# Mutating a minibinder against ribonuclease VapC

The target was ribonuclease VapC from Actinomycetota.

Target sequence: MEPVTTRLDEFRGRRVYLDANVLIYFLDGTPKRALEAAAVLQAAADGVFGAVTGNAAVAEVMVGPYRSGDPLVIRAVREFFRQSRLLEVLSHSSAMFDDAAMLRATQEMPFIDALHIATAASAGCDAIITNDKRMRPALGVEVVPLRSISA

Starting binder: DRDRDRDRDRDREERAKRAKKAKKDIEKLIEKYKKKMKGKSPEEIQELRYDFYDEYLEIGENNDDSVPPPGEFIPVLKRLDKEVKES

Structure prediction before any mutation:
């Protein structure tokens, strides 16, 4: 098997977009993928790279807390996103939605994945970390599988 | 570039020391709240869970929220809930 991945030090000095599934793994604590996601968030906290995401990803993450009905879990996850020091959370512009529509039409990726890529590109991110196999590189944004971080 | 690498190495060592202390403080906090929650009603346990959160946040604040990152609370809470349920 060929090594398929970059190590976290390869992102040094870059801006990196984190997909919702990375954040869900980190917050949920599932053993294997949680360790990989925690390593990504720790590297951002250590200043290796600038971590970015979008409000669409926040919405995706919040579904679980709301389903739990646990007000402490809801509050804690909301507070995690409010902390701008660790993770920059972007709003989505009309231009980002337009780019997402174009990517959806030409790349056959799910619309939400296209929105993440368009948002990442707009923010100057050259990479997105995700566990979604359907996401494709576009707009100068490289797609980095989460599982490749542990290699 | 060498000076920047040395500064990064020193910063990582400092964070590692703070992370080790924070981990010990979190373990103590879990044990403290397991004792407080023993024999309590579900309503009392819920109020104690909010107190637990406030003290957890203080550990992070004492480390400039860099270690542990605030997002690590959910796994810690799940661990407390499980240990209280099993006791």
């Amino acid at each position: 098997m060929e090594p398929v991945t970059t190590r976290l030090d390869e992102f040094r000095g870059r801006r990196v977009y984190l997909d919702a599934n990375v954040l869900i793994y980190f917050l949920d604590g599932t053993p294997k993928r949680a360790l990989e996601a925690a390593a990504v968030l720790q590297a951002a906290a250590d200043g290796v790279f600038g971590a970015v995401t979008g409000n669409a990803a926040v919405a995706e993450v919040m579904v679980g807390p709301y389903r739990s009905g646990d007000p402490l879990v809801i509050r804690a996850v909301r507070e995690f996103f409010r902390q701008s020091r660790l993770l920059e959370v972007l709003s989505h512009s009309s231009a980002m939605f337009d780019d997402a529509a174009m990517l959806r039409a030409t790349q056959e990726m799910p619309f939400i994945d296209a929105l993440h890529i368009a948002t990442a590109a707009s923010a100057g991110c050259d990479a997105i970390i995700t566990n979604d196999k359907r996401m494709r590189p576009a707009l100068g944004v490289e797609v980095v599988p989460l599982r490749s971080i542990s290699a | 570039d060498r000076d920047r690498d040395r500064d990064r190495d020193r910063d990582r060592e400092e964070r590692a020391k703070r992370a080790k202390k924070a981990k010990k403080d979190i373990e103590k906090l879990i044990e403290k709240y397991k004792k407080k929650m023993k024999g309590k009603s579900p309503e009392e346990i819920q109020e104690l869970r909010y107190d637990f959160y406030d003290e957890y946040l203080e550990i992070g604040e004492n480390n400039d929220d860099s270690v542990p990152p605030p997002g690590e609370f959910i796994p810690v809470l799940k661990r407390l809930d499980k240990e209280v349920k099993e006791s």

All structures and binding effects described here come from computation rather than experiment.

## Arginine 49 to tyrosine, proline 75 to glutamine

In the starting binder, Arg49 of helix 2 formed a salt bridge with the target's Asp70 and packed against its Leu72. The binder's Pro75, in helix 3, grazed target Leu27 and Gly29. With both replaced, the modelled interaction became much weaker, and the starting design stayed. No reliable bound arrangement emerged. Losing the charge pair is a plausible cause, although the proline mutation may have contributed.

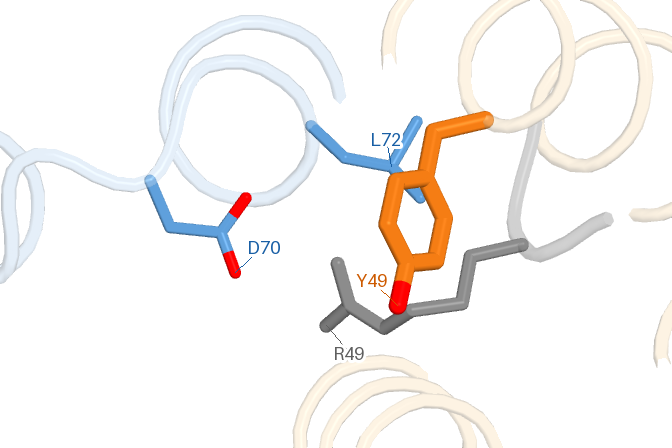
Arginine 49 to tyrosine beside target Asp70 and Leu72, with old side chains in gray, new ones in orange and target residues in blue. In every panel, a dashed line is a polar contact in that particular model; the text counts only contacts that most of the models share.

## Aspartate 25 to glutamate, proline 70 to methionine

The binder's Asp25, in helix 1, had no stable contact with the target, while Pro70 in helix 3 brushed target Gln83. Predicted binding strengthened, and this variant became the current lead. Glu25 remained out of contact, but Met70 packed against target Phe80. A flexible, nonpolar side chain meeting an aromatic ring probably explains the gain, though neither mutation was tested alone. Binder Ile74 lost its contact with target Val77.

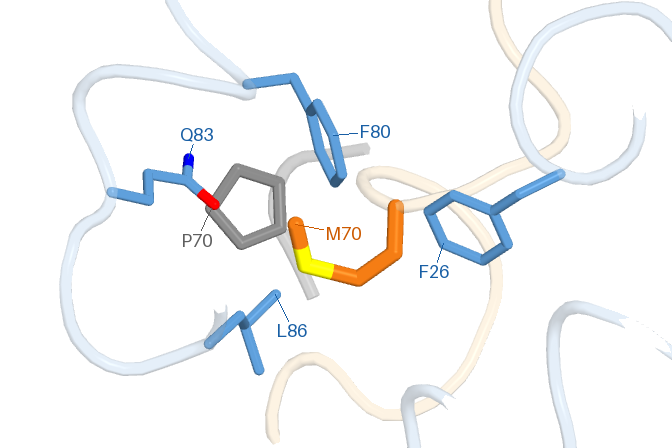
Proline 70 to methionine, with target Phe26, Phe80, Gln83 and Leu86.

## Serine 66 to leucine, methionine 70 to tryptophan, glycine 71 to isoleucine

Binder Ser66 lay in a loop without a steady partner. In helix 3, Met70 rested on target Phe80, and Gly71 skimmed target Phe26 and Leu27. Together these mutations were expected to hurt considerably, and they were dropped. Leu66 grazed target Gln42 and Ala45, Ile71 packed on Phe26, and Trp70 met Glu79 and Gln83 instead of Phe80. The added bulk may have disturbed the fit, but no single mutation can be blamed.

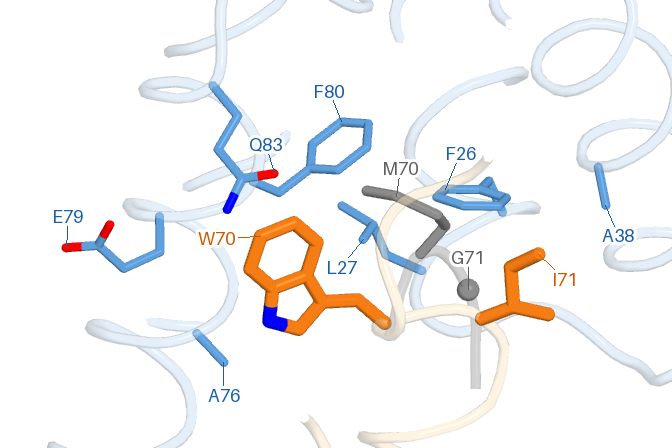
Methionine 70 to tryptophan and glycine 71 to isoleucine, near target Phe26, Glu79, Phe80 and Gln83.

## Arginine 49 to tyrosine, leucine 77 to tyrosine

Binder Arg49 and Leu77, from helices 2 and 3, both packed against target Leu72, and the arginine also paired with target Asp70. The modelled interaction weakened sharply, so the current lead stood. The variant could not be placed confidently on the target. Both variants carrying Tyr49 had now behaved this way, suggesting that the salt bridge mattered, although crowding by Tyr77 was also possible.

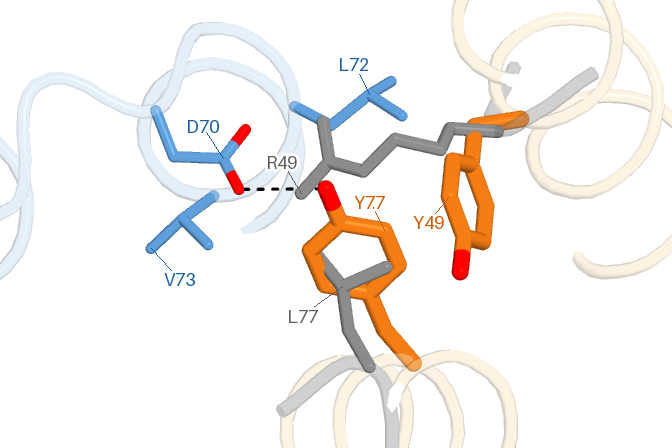
Leucine 77 to tyrosine and arginine 49 to tyrosine, with target Asp70, Leu72 and Val73.

## Valine 67 to serine

Val67, in the binder's loop before helix 3, made no lasting target contact. Replacing it left predicted binding far weaker, and the variant was discarded. Ser67 only brushed target Gln42. The contacts do not explain the loss; perhaps valine had helped to shape the loop.

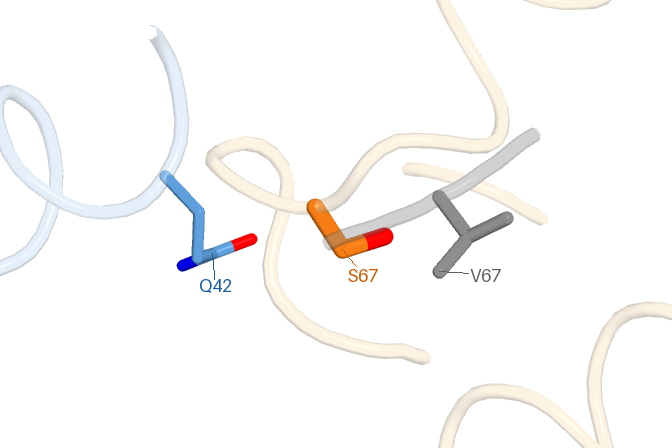
Valine 67 to serine, near target Gln42.

## Tyrosine 53 to isoleucine

From helix 2, the binder's Tyr53 lay across target Leu72, Arg75 and Ala76. This mutation was expected to hurt badly and was not kept. The model no longer settled on a dependable complex. A shorter, beta-branched side chain probably could not replace the broad surface that the ring offered to the target helix.

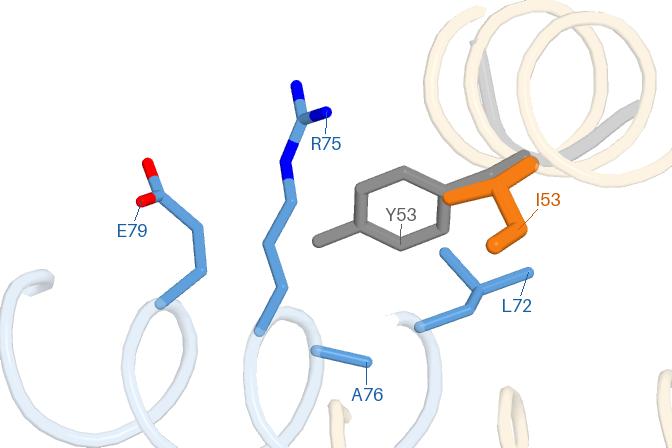
Tyrosine 53 to isoleucine, with the variant laid onto the earlier design's pose beside target Leu72, Arg75, Ala76 and Glu79.

## Arginine 4 to glutamate, phenylalanine 73 to leucine

Binder Arg4, in helix 1, sat near the like charge of target Arg12. Phe73, in helix 3, packed on target Leu72 and Ala76. A much weaker modelled interaction followed, leaving the current lead in place. Glu4 found no steady partner, and Leu73 retained Ala76 but lost Leu72. Reduced packing may have outweighed any relief of charge repulsion.

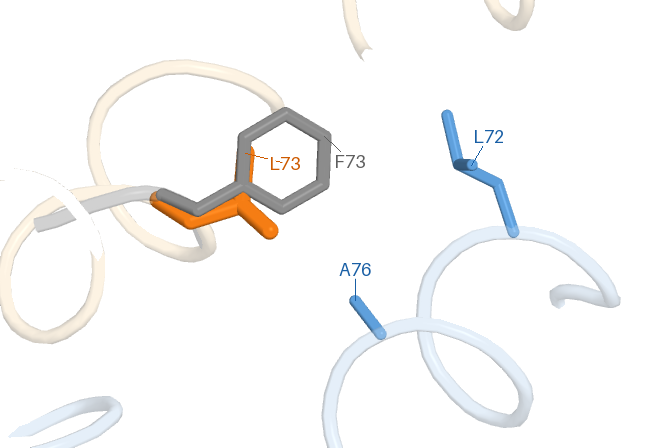
Phenylalanine 73 to leucine, with target Leu72 and Ala76.

## Arginine 15 to methionine

Arg15, in the binder's helix 1, packed against target Gln42 and formed a salt bridge with target Asp46. Predicted binding fell steeply, so arginine was retained. Met15 still touched Asp46 but had no charge to pair with it, which probably caused the loss. A salt bridge gained between binder Asp65 and target Arg85 did not compensate.

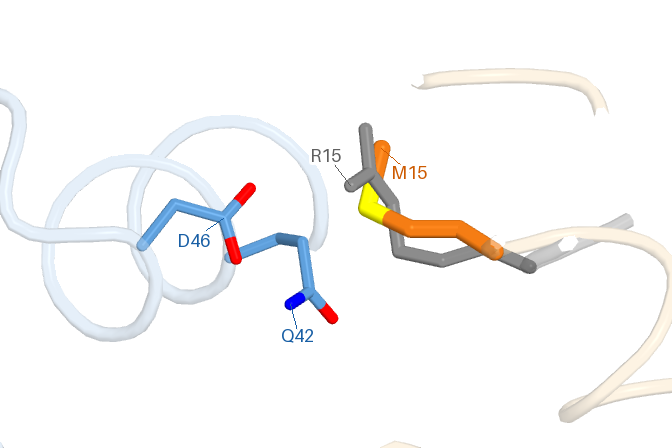
Arginine 15 to methionine, with target Gln42 and Asp46.

## Valine 67 to serine, proline 68 to methionine, glutamate 72 to glutamine

Neither the binder's loop residue Val67 nor its helix 3 residues Pro68 and Glu72 held a steady target contact in the current lead. The modelled interaction grew stronger, and all three mutations were carried forward.

Met68 packed against target Phe26, Leu41, Gln42 and Leu86, a largely nonpolar patch well suited to methionine. Ser67 packed on target Ser84 and Leu86 and hydrogen bonded to the backbone of Arg85. Gln72 rested on target Phe26, and binder Ile74 regained target Val77. Serine 67 alone had been predicted to hurt, so its effect apparently depended on its neighbours. Removing the proline may have let the loop settle differently, but the credit belongs to the combination.

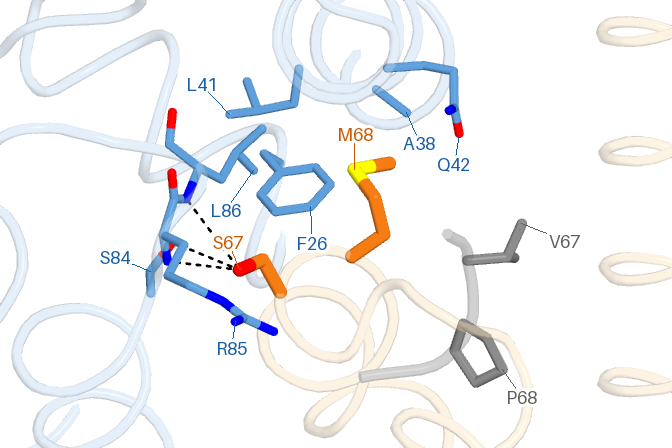
Valine 67 to serine and proline 68 to methionine, with the old binder laid onto the new pose near target Phe26, Leu41, Gln42, Arg85 and Leu86.

## Aspartate 9 to tyrosine, tyrosine 53 to leucine, aspartate 65 to isoleucine

Binder Asp9, in helix 1, lay near the like charge of target Glu2. Tyr53 packed on target Leu72 and Ala76, and the loop's Asp65 had no stable partner. This set was expected to hurt greatly and was abandoned. Tyr9 and Ile65 made no steady contacts, while Leu53 reached target Leu72, Arg75 and Ala76. Elsewhere, binder Met68 lost target Leu41 and Gln42, and binder Gln72 lost target Phe26. That loosening may explain the result, though its source was unclear.

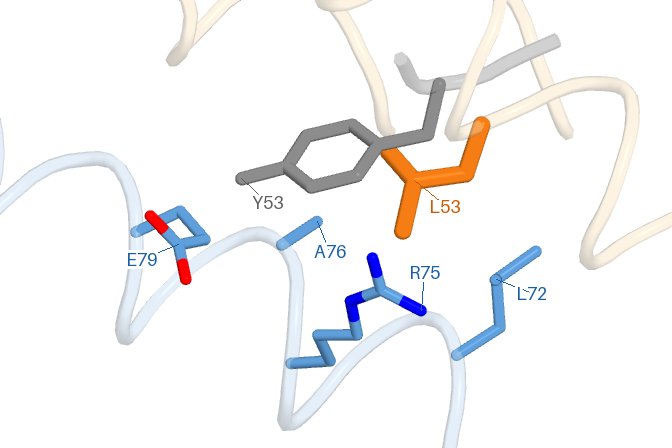
Tyrosine 53 to leucine, with target Leu72, Arg75, Ala76 and Glu79.

## Glycine 71 to tyrosine

The binder's Gly71 lightly touched target Phe26, Leu27 and Phe80. With tyrosine there, the modelled interaction was weaker, and glycine stayed. The ring packed on target Phe26, Phe80 and Leu86, but binder Ile74 lost contact with target Asp28. The new packing may have come at the expense of helix 3's close approach.

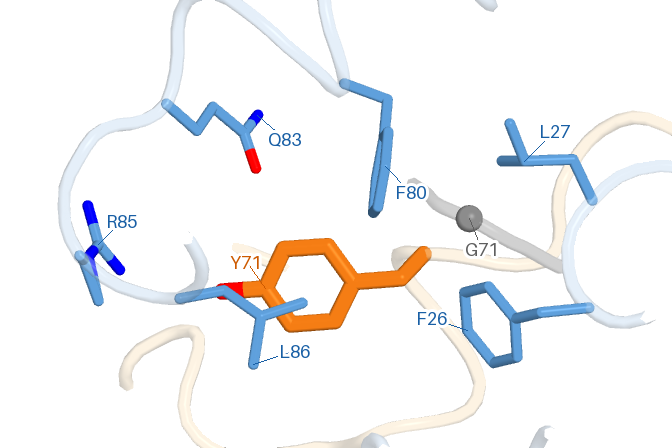
Glycine 71 to tyrosine, among target Phe26, Leu27, Phe80 and Leu86.

## Tyrosine 50 to glutamine, aspartate 54 to tryptophan, isoleucine 74 to phenylalanine

In the binder's helix 2, Tyr50 packed on target Leu72 and Arg75, while Asp54 had no steady contact. Ile74, in helix 3, met target Asp28, Val73 and Val77. Predicted binding became far weaker, and none of these mutations was adopted. No trustworthy complex was obtained, so the cause is uncertain. Losing the ring at 50 and crowding at 74 are both candidates.

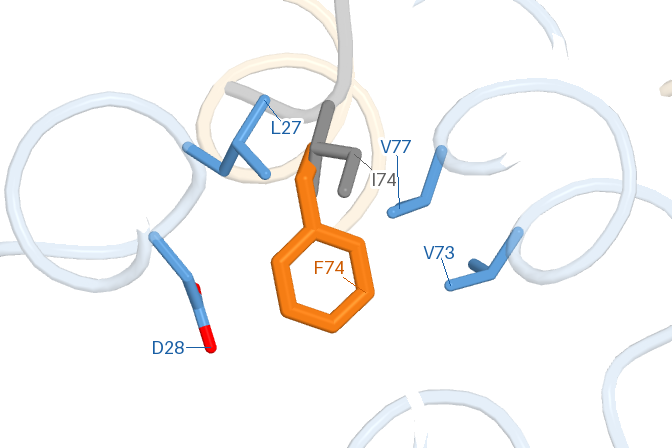
Isoleucine 74 to phenylalanine, with target Leu27, Asp28, Val73 and Val77.

## Glycine 71 to valine, phenylalanine 73 to tyrosine

Binder Gly71 skimmed target Phe26, Leu27 and Phe80, and Phe73 lay against target Leu72 and Ala76. The pair weakened the modelled interaction substantially and was set aside. Tyr73 preserved the ring's contacts, whereas Val71 held none steadily. Binder Met68 lost target Gln42, and binder Ile74 exchanged target Val77 for Leu27. As with the other replacements of Gly71, a side chain may have displaced the helix, although the added hydroxyl at 73 could also have mattered.

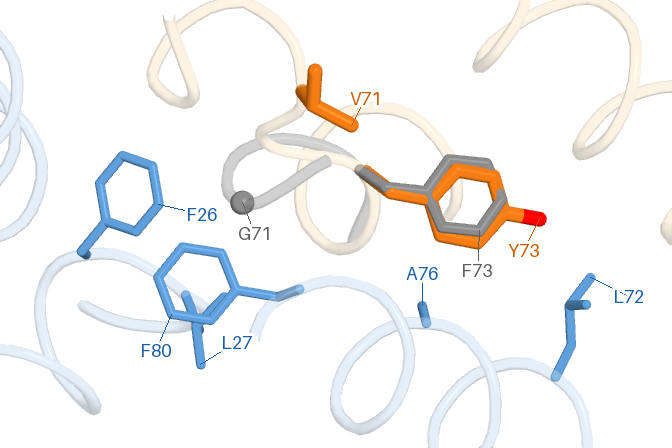
Phenylalanine 73 to tyrosine and glycine 71 to valine, with target Phe26, Leu27, Leu72, Ala76 and Phe80.

## Methionine 70 to isoleucine

Binder Met70 packed against target Phe80. Predicted binding was essentially unchanged, and the current lead kept methionine. Ile70 preserved the Phe80 contact, though binder Tyr50 lost target Arg75. Either medium-sized nonpolar side chain seemed adequate here.

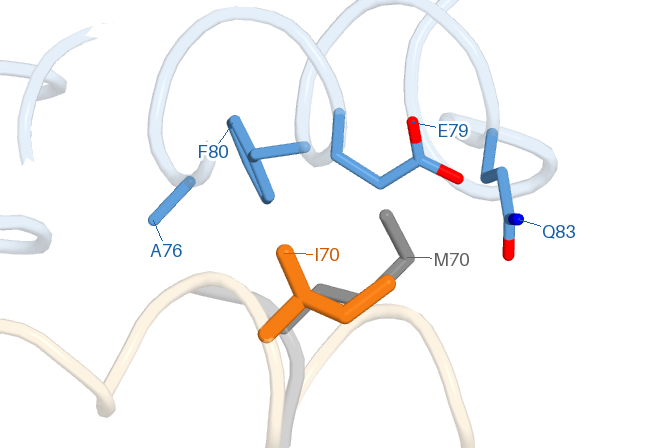
Methionine 70 to isoleucine, with target Ala76, Glu79, Phe80 and Gln83.

## Phenylalanine 73 to leucine

The binder's Phe73, resting on target Leu72 and Ala76, was now mutated alone. The modelled interaction became much weaker, so phenylalanine remained. Leu73 merely grazed Ala76. The binder's Met68, Gln72 and Ile74 also lost target Gln42, Phe26 and Val77, respectively. The ring therefore appeared to seat helix 3 as a whole, and its loss could account for the earlier Leu73 result too.

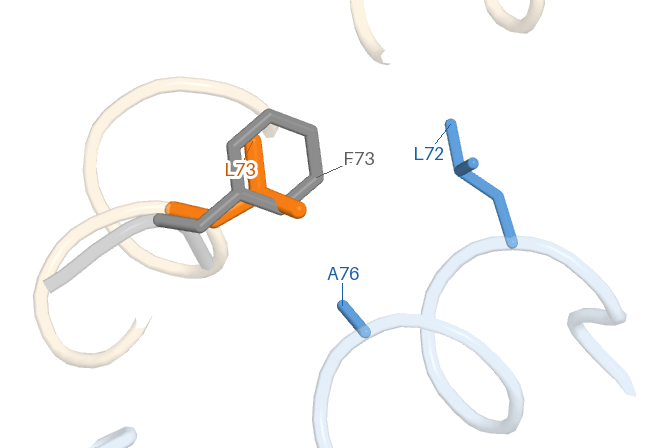
Phenylalanine 73 to leucine on its own, beside target Leu72 and Ala76.

## Isoleucine 74 to valine

Binder Ile74 packed against target Asp28, Val73 and Val77. Shortening it was expected to help, and this variant became the current lead. Val74 packed only on target Val73, and binder Tyr50 lost target Arg75. However, binder Asp65 gained a backbone hydrogen bond to target Arg85, and binder Met70 added target Gln83. The smaller side chain may have allowed helix 3 and the preceding loop to fit better.

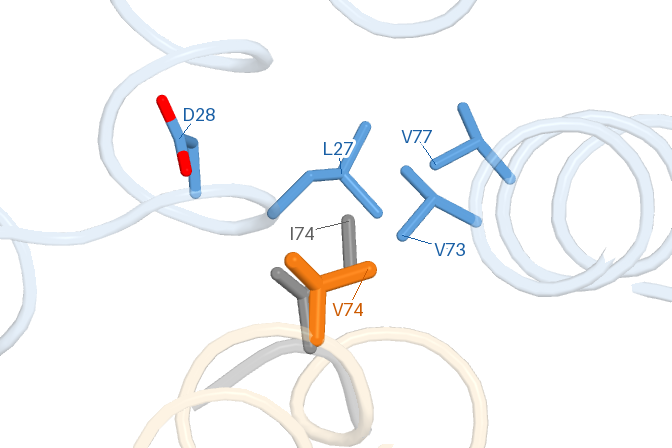
Isoleucine 74 to valine, with target Leu27, Asp28, Val73 and Val77.

## The resulting design and the target's preferences

The best design carried Glu25, Ser67, Met68, Met70, Gln72 and Val74. Its interface was modelled with confidence, and its predicted binding was far stronger than that of the starting binder.

Final binder: DRDRDRDRDRDREERAKRAKKAKKEIEKLIEKYKKKMKGKSPEEIQELRYDFYDEYLEIGENNDDSSMPMGQFVPVLKRLDKEVKES

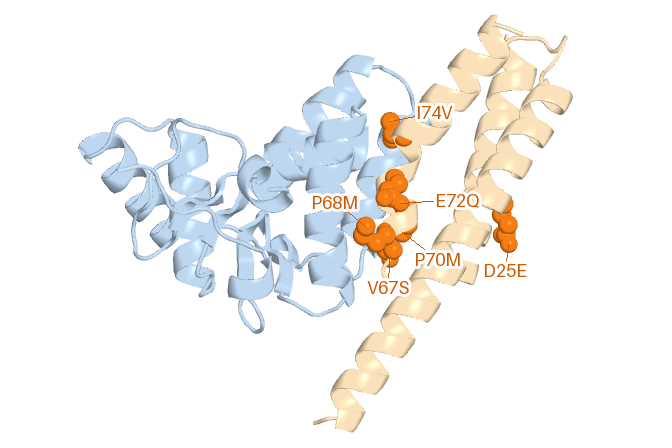
The final complex, with the target in pale blue, the binder in pale orange and side chains that differ from the start as orange spheres.

The predictions favored aromatic rings at binder positions 53 and 73, tyrosine and phenylalanine respectively, over target Leu72 and Ala76. Binder Tyr50 and Leu77 completed the packing around Leu72. They also favored keeping positive charges opposite target acids: Arg15 with Asp46 and, less directly tested, Arg49 with Asp70. Binder Lys78 paired with target Asp28 but was never varied.

Along helix 3, the models preferred methionine at 68 against target Phe26, Leu41 and Leu86, introduced together with Ser67 and Gln72. Position 70 accepted methionine or isoleucine against target Phe80, while small residues did best nearby: glycine at 71 and valine at 74.

The predictions argued against removing those arginines, exchanging the rings at 53 or 73 for aliphatic side chains, adding bulk at 71, or introducing Ser67 alone.